# Designing a minibinder against the tail terminator

This site on the tail terminator poses a mixed chemical problem. An exposed strand offers backbone hydrogen bonds, while hydrophobic side chains lie among charged ones that are costly to take out of water. A 79-residue minibinder has to accommodate them all.

Target sequence: MNDQPPHLVQLGDAQTKVVKPLFDALPPTGWRVVTVEYRKAGSVAESKVAVTMDDGQTDIVKSPIDMIRAFKELRELMASQGNGAWLSVTLTAQPDGKCSFDYNYNELPNWTVQPTNETYIEDLAKYPRPADQIPDWYPRAN

Starting binder: MSKEEKELEKLKKVLKEYIKESFKPEEKEKVKFAAIVKGGTYYVYIKEPNKPLYYMSAETAKDALKQLKKEIKKRKEEQ

Computed backbone of the complex, before any changes:
């Protein structure tokens, strides 16, 4: 008897919990692609949902709260593997259900409001990674 | 009032003061803003005309206030 599913199954389930609220917030037709940008460090996160309509025009849509909560859970699951937490993710999805997640572990995210150095230090303490996987720009405790 | 409700009211006060100080009455109707708390997390957004949506969350009221005050300071400096 296996009390926990394999990590890949848990990852798939966590990704589905992100995607479902996103699709629930979109019209069933009239759009070609949605791009979500989500970034997090410590307790702070920012989110943006951009929908490209069939005519090529892009609309910015308010991020569903359930999607934001699911991104936090996904991040926690992925960080449990011991290689740190990603700092941002780009989710791209199409009406037919195809989607892709592109995780950024190493680049400074394009924050609207940059978190403090202390926020980054706290995040790394909570989600440690090997020292050789910490980017050079990453704030260090004095 | 619960601690979360008290902290949420601080966020709302900061938002309302910013809107009152920054916009004429006829402009205020075109600005959308909110703060809510759900499951211990604070969500804040501001949408001004012709500016990108600002949407952030924080898992403590202290962090939410800190980030919000930084954004407001930046917006005030832009006129």
């Amino acid at each position: 008897m296996n009390d926990q599913p394999p990590h890949l199954v848990q990852l798939g389930d966590a990704q589905t919990k992100v995607v479902k609220p996103l699709f629930d917030a979109l019209p069933p037709t009239g759009w070609r692609v949605v791009t979500v940008e989500y970034r997090k460090a410590g307790s702070v996160a920012e989110s943006k949902v951009a929908v490209t309509m069939d005519d090529g025009q892009t609309d910015i849509v308010k991020s569903p709260i359930d999607m934001i909560r699911a991104f936090k859970e996904l991040r926690e699951l992925m960080a449990s593997q011991g290689n740190g937490a990603w700092l941002s993710v780009t989710l791209t999805a199409q009406p037919d259900g195809k989607c892709s997640f592109d995780y950024n572990y190493n680049e400074l995210p394009n924050w609207t409001v940059q978190p403090t150095n202390e926020t980054y230090i706290e995040d790394l303490a909570k989600y440690p990674r090997p020292a050789d996987q910490i980017p050079d720009w990453y704030p260090r405790a004095n | 009032m619960s601690k979360e409700e008290k902290e949420l009211e601080k966020l709302k006060k900061v938002l309302k003061e910013y809107i009152k100080e920054s916009f004429k009455p006829e402009e205020k109707e075109k600005v959308k803003f909110a703060a809510i708390v759900k499951g211990g997390t604070y969500y804040v957004y501001i949408k001004e005309p012709n500016k990108p949506l600002y949407y952030m969350s924080a898992e403590t009221a202290k962090d939410a206030l800190k980030q919000l005050k930084k954004e407001i300071k930046k917006r005030k400096e832009e006129q």

All structures and outcomes here are computed predictions, untested by experiment. Substituted residues are always the binder's, and the partners they touch are the target's. Each candidate is built on, and compared with, the best design so far, and its substitutions carry forward only where stated.

## The third strand and its adjoining loop and helix

Q: Tyr43 rests on target Ile65 and Ile68, Ala58 grazes Ser43 and Val44, and Glu59 forms salt bridges with Lys40 and Lys72. What follows from tyrosine 43 to isoleucine, alanine 58 to leucine and glutamate 59 to asparagine?

A: The candidate ranks far lower, and no reliable binding pose emerges. Losing the negative charge may contribute, but the substitutions cannot be separated.

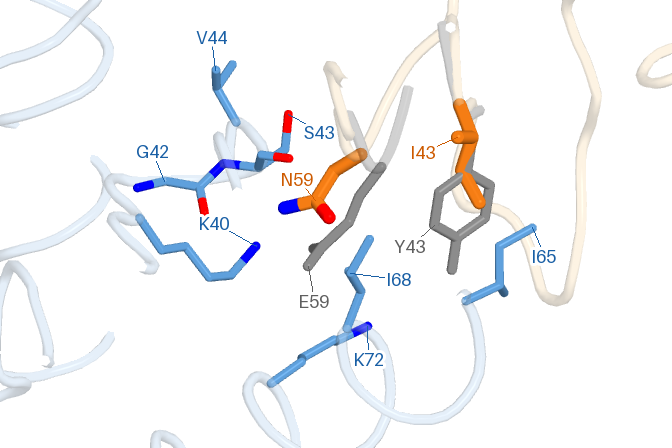
Glutamate 59 to asparagine and tyrosine 43 to isoleucine, overlaid on the earlier pose, with old side chains gray, new ones orange and target residues, including Lys40 and Ile65, blue. Throughout, dashed lines are the polar contacts of just the one model drawn; the text counts only contacts that most of the models share.

Q: Glu59 pairs with both target lysines, and Asp63 hydrogen-bonds to Ser43. What about glutamate 59 to leucine with aspartate 63 to glutamate?

A: Predicted affinity falls sharply, leaving the binder's placement uncertain. A longer acid at 63 apparently cannot replace the one removed from 59.

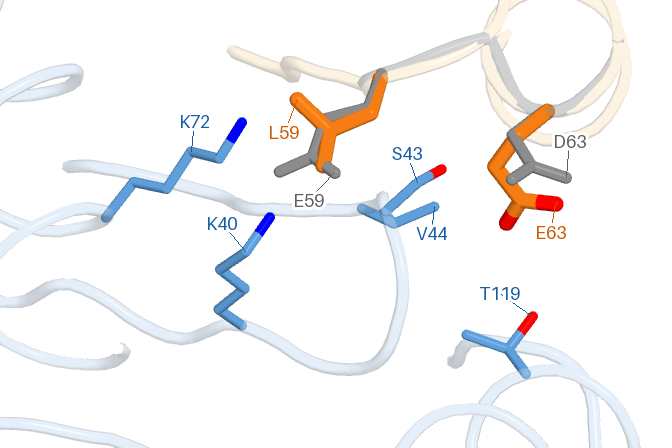
Glutamate 59 to leucine and aspartate 63 to glutamate, overlaid on the earlier pose near target Lys40, Ser43 and Lys72.

Q: Ser57 pairs backbones with target Ala45, Ala58 grazes Val44, and Gln67 hydrogen-bonds to Val113's backbone. How do serine 57 to leucine, alanine 58 to aspartate and glutamine 67 to phenylalanine fare?

A: The modelled interface deteriorates greatly. Without a dependable pose, crowding of the paired strands is only a possible explanation.

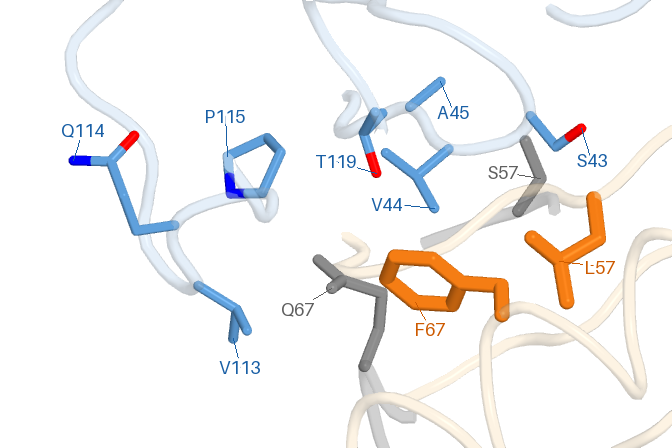
Serine 57 to leucine and glutamine 67 to phenylalanine, near target Ala45 and Val113.

Q: Tyr55 lies against target Lys62, Ser63 and Ile68, and Glu71 against Val113. What do tyrosine 55 to arginine and glutamate 71 to phenylalanine do?

A: Predicted affinity rises, and both carry forward. Arg55 hydrogen-bonds to Ser63's backbone, while Phe71 covers Thr112 and Val113. A ring plausibly suits that uncharged patch better than an acid, though either substitution could be responsible.

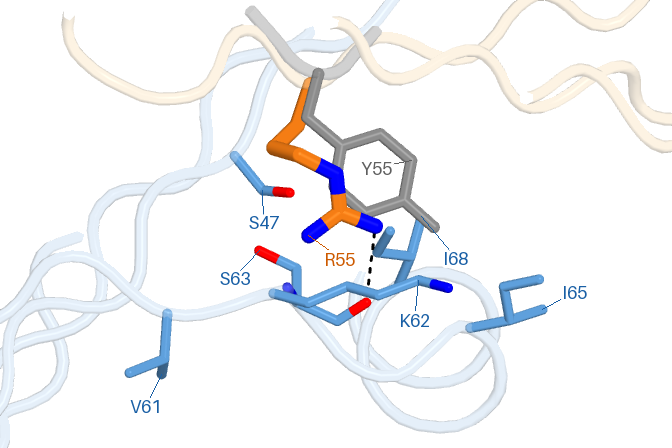
Tyrosine 55 to arginine, near target Lys62 and Ser63.

Q: Glu59 bridges the target lysines, and Lys74 hydrogen-bonds to Thr112's backbone. What comes of glutamate 59 to leucine with lysine 74 to tyrosine?

A: This candidate is predicted to bind far more weakly and has no trustworthy pose. Removal of the acid is again a suspect.

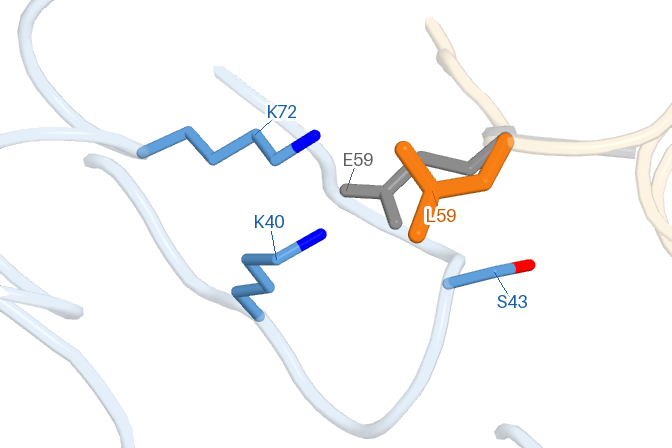
Glutamate 59 to leucine, overlaid on the earlier pose near target Lys40, Ser43 and Lys72.

## The sheet face and its margins

Q: Tyr45 contacts target Lys62, Leu53 skims Ile60, and Lys70 meets Val113 and Gln114. How about tyrosine 45 to arginine, leucine 53 to phenylalanine and lysine 70 to methionine?

A: The modelled interface improves, and all three are kept. Phe53 settles on Ile60, and Met70 on Val113 and Thr116. This added packing may outweigh the repulsion between Arg45 and target Lys62.

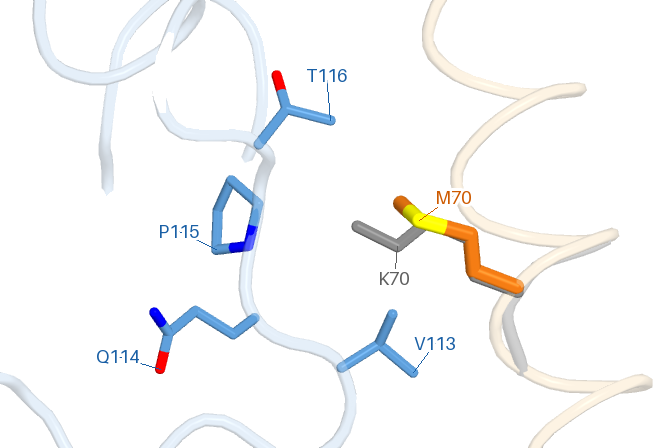
Lysine 70 to methionine, near target Val113 and Thr116.

Q: Arg55 touches target Lys62 and Ser63, Met56 hardly reaches Ala45, and Phe71 covers Val113. What follows from arginine 55 to tryptophan, methionine 56 to tyrosine and phenylalanine 71 to glutamine?

A: Predicted affinity falls steeply, and the binder cannot be placed reliably. Bulky rings may obstruct strand pairing, while glutamine offers less hydrophobic surface.

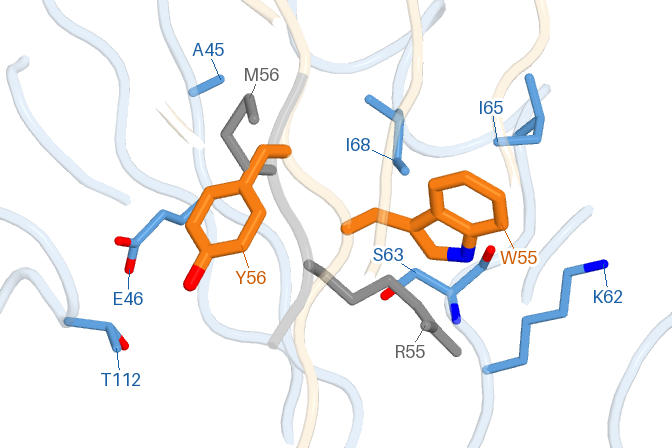
Arginine 55 to tryptophan and methionine 56 to tyrosine, near target Ala45 and Lys62.

Q: Lys38 forms a salt bridge with target Asp66, Tyr54 rests on Thr112 and Val113, and Ala58 grazes Val44. What do lysine 38 to leucine, tyrosine 54 to leucine and alanine 58 to leucine do?

A: The design ranks much lower. Leu38 touches Arg69, Leu54 meets Glu46 and Thr112, and Leu58 contacts Val44. That packing seemingly cannot repay the lost salt bridge and a lost hydrogen bond from binder Glu59 to Ser43.

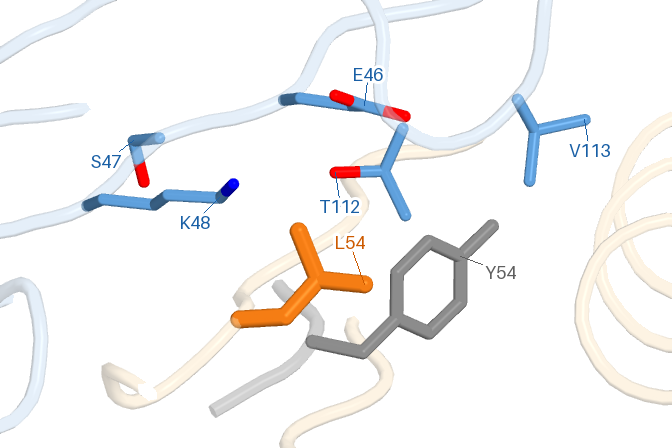
Tyrosine 54 to leucine, near target Glu46 and Thr112.

Q: Ile36 and Tyr43 both contact target Ile65, and the tyrosine also reaches Ile68. What about isoleucine 36 to methionine with tyrosine 43 to valine?

A: Predicted affinity is about unchanged, and neither is kept. Both replacements preserve those contacts, suggesting a patch that accepts varied hydrophobic shapes. Binder Glu59 loses its bridge to Lys72 without evident net cost.

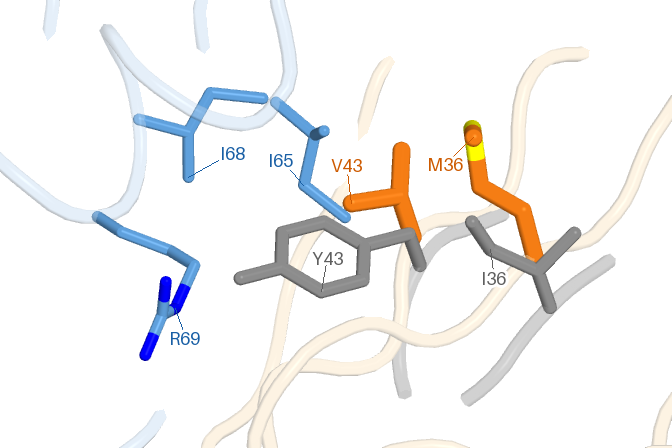
Tyrosine 43 to valine and isoleucine 36 to methionine, near target Ile65 and Ile68.

Q: Phe53 sits on target Ile60, Met56 skims Ala45, and Glu59 pairs with Lys40 and Lys72. How do phenylalanine 53 to tyrosine, methionine 56 to threonine and glutamate 59 to aspartate fare?

A: The candidate ranks about level, so the best design so far stands. Tyr53 also reaches Val61 and Lys62, and Thr56 hydrogen-bonds to Ala45's backbone. Asp59 retains both salt bridges, suggesting that charge matters more than length.

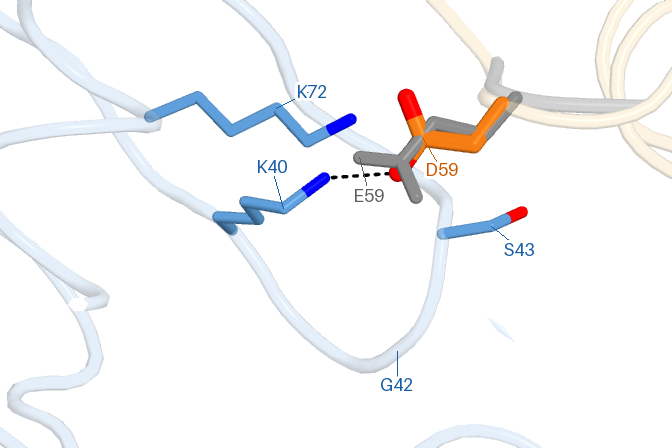
Glutamate 59 to aspartate, near target Lys40 and Lys72.

Q: Phe53 touches target Ile60, Ser57 pairs with Ala45, and Met70 spans Val113 and Thr116. What comes of phenylalanine 53 to isoleucine, serine 57 to leucine and methionine 70 to isoleucine?

A: The modelled interface deteriorates severely. Leu57 adds packing against Ala45 and Ile68, but Ile70 misses Thr116 and binder Glu59 loses a hydrogen bond to Ser43. These modest changes do not readily explain so large a drop.

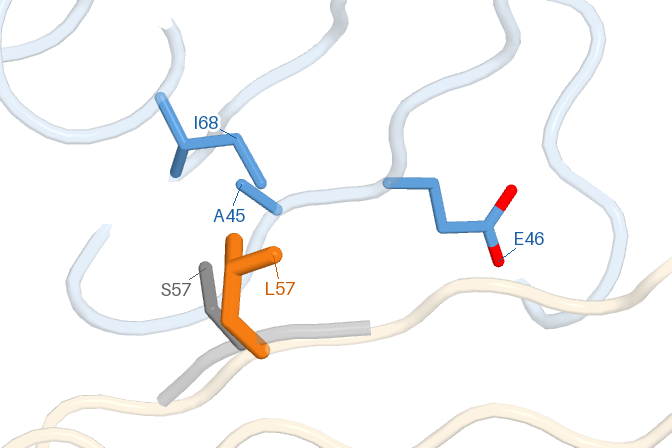
Serine 57 to leucine, near target Ala45 and Ile68.

Q: Ala34 has no steady partner, Arg55 touches target Lys62 and Ser63, and Lys66 brushes Thr116 and Thr119. What about alanine 34 to glutamate, arginine 55 to alanine and lysine 66 to glycine?

A: The candidate is predicted to bind more tightly, and all three carry forward. Glu34 forms a salt bridge with Lys62, Ala55 fits against Ser47, and Gly66 makes no lasting contact. Binder Tyr43 gains a hydrogen bond to Arg69. Better charge matching around target Lys62 is a plausible reason.

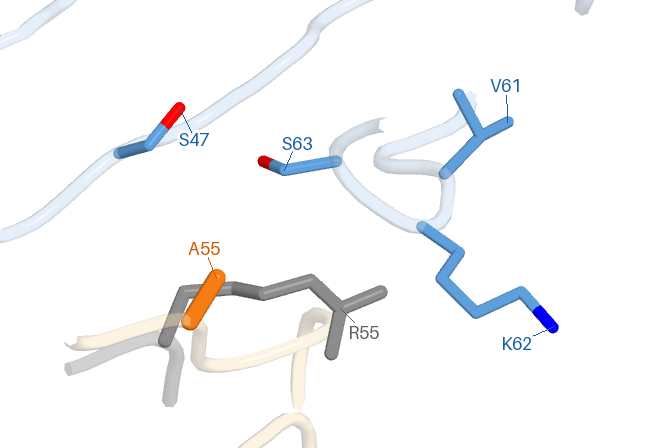
Arginine 55 to alanine, near target Ser47 and Lys62.

## Polar contacts around the paired strands

Q: Lys38 pairs with target Asp66, Ala55 with Ser47, and Gln67 touches Val44 and Val113. What follows from lysine 38 to phenylalanine, alanine 55 to isoleucine and glutamine 67 to tyrosine?

A: Predicted affinity falls. Tyr67 gains hydrogen bonds to Thr116 and Thr119, and Ile55 touches Ser63, but Phe38 merely rests on Arg69. Losing the Asp66 salt bridge, and binder Phe53's contact with Ile60, may outweigh the gains.

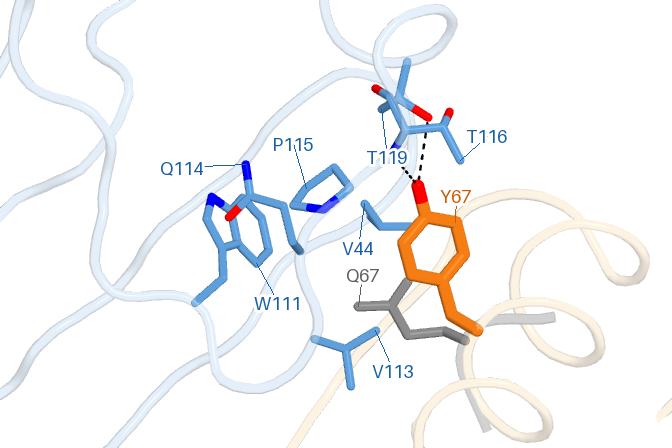
Glutamine 67 to tyrosine, near target Val113, Thr116 and Thr119.

Q: Ala55 pairs with target Ser47, Glu59 bridges Lys40 and Lys72, and Phe71 covers Thr112 and Val113. How about alanine 55 to proline, glutamate 59 to glutamine and phenylalanine 71 to leucine?

A: The result ranks far lower. Gln59 hydrogen-bonds to Lys40 but forms neither salt bridge, a likely cost, and Leu71 misses Thr112. Pro55 keeps a backbone bond to Ser47, though proline generally suits strands poorly.

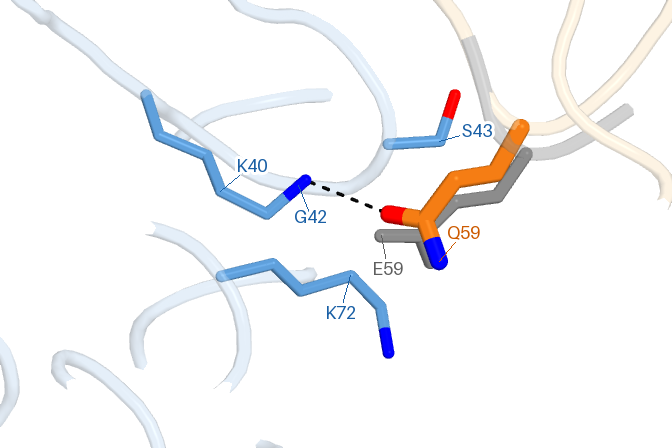
Glutamate 59 to glutamine, near target Lys40 and Lys72.

Q: Arg45 hydrogen-bonds to the target backbone at Ser63, Lys74 does so at Thr112, and Glu59 holds its salt bridges. What do arginine 45 to leucine, glutamate 59 to phenylalanine and lysine 74 to glutamine do?

A: The modelled interface deteriorates. Gln74 keeps its bond, Leu45 only rests on Lys62 and Ile65, and Phe59 lies against Lys40 and Lys72. Packing appears a poor replacement for the polar interactions.

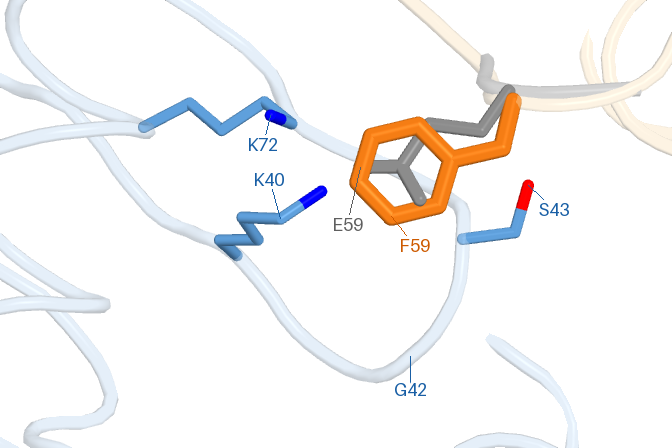
Glutamate 59 to phenylalanine, near target Lys40 and Lys72.

Q: Glu34 pairs with target Lys62, Tyr54 hydrogen-bonds to Glu46, and Met56 skims Ala45 and Glu46. How do glutamate 34 to glutamine, tyrosine 54 to leucine and methionine 56 to tryptophan fare?

A: This design is predicted to bind more weakly. Gln34 offers Lys62 only a hydrogen bond, Leu54 touches Lys48 and Thr112, and Trp56 leans on Glu46. The lost charge and hydroxyl may both matter.

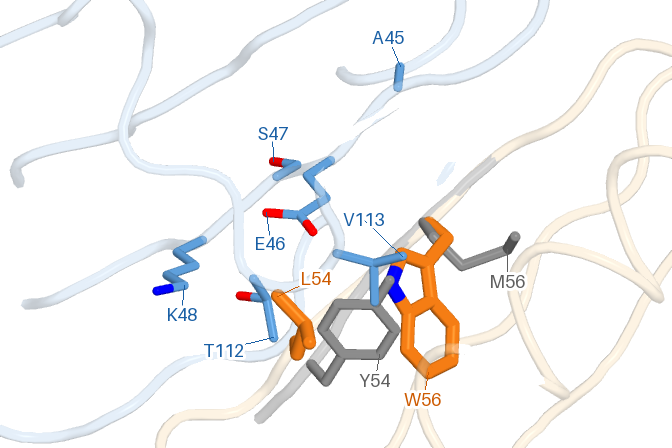
Tyrosine 54 to leucine and methionine 56 to tryptophan, near target Glu46, Lys48 and Thr112.

Q: Glu34 and Glu59 pair with target lysines, and Tyr54 bonds to Glu46. What comes of glutamate 34 to arginine, tyrosine 54 to phenylalanine and glutamate 59 to leucine?

A: The candidate ranks lower. Arg34 finds no stable partner, perhaps repelled by Lys62. Phe54 keeps its packing without the hydrogen bond, and Leu59 forms no salt bridges. Poorer charge matching probably contributes.

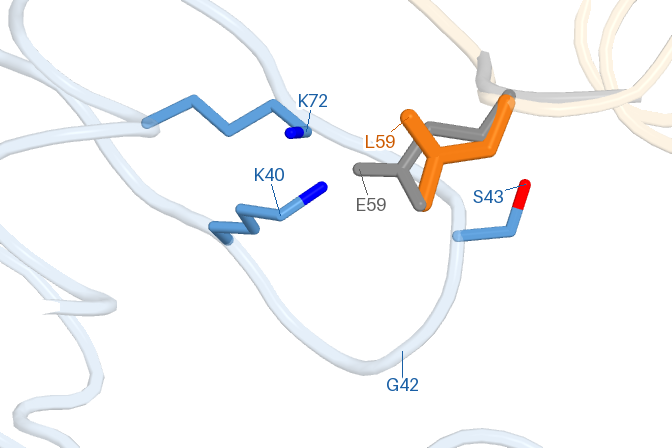
Glutamate 59 to leucine, near target Lys40, Ser43 and Lys72.

## The whole interface

The best design overall is the candidate that introduces Glu34, Ala55 and Gly66 while inheriting Arg45, Phe53, Met70 and Phe71. It ranks far higher than the start.

Final binder: MSKEEKELEKLKKVLKEYIKESFKPEEKEKVKFEAIVKGGTYYVRIKEPNKPFYAMSAETAKDALGQLKMFIKKRKEEQ

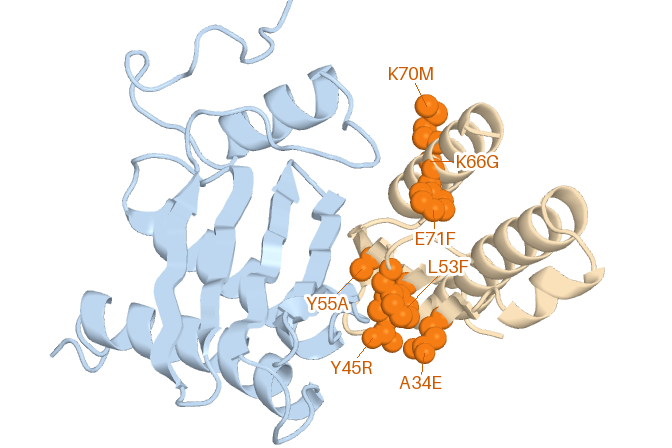
The final complex, with the target pale blue, the binder pale orange and side chains that differ from the start as orange spheres.

Because substitutions come in groups, each position's preference is an inference. The predictions favor a binder strand that pairs with target Ser47 and Ala45 through small residues at 55 and 57. Around it they favor complementary charges: an acid at 59 for target Lys40 and Lys72, glutamate at 34 for Lys62, and lysine at 38 for Asp66.

They also favor hydrophobic side chains at 36 and 43 over target Ile65, an aromatic at 53 on Ile60, tyrosine at 54 beside Glu46, and methionine at 70 with phenylalanine at 71 over Val113. They weigh against removing the paired charges, enlarging 57 or 58, and placing a bulky residue or proline at 55.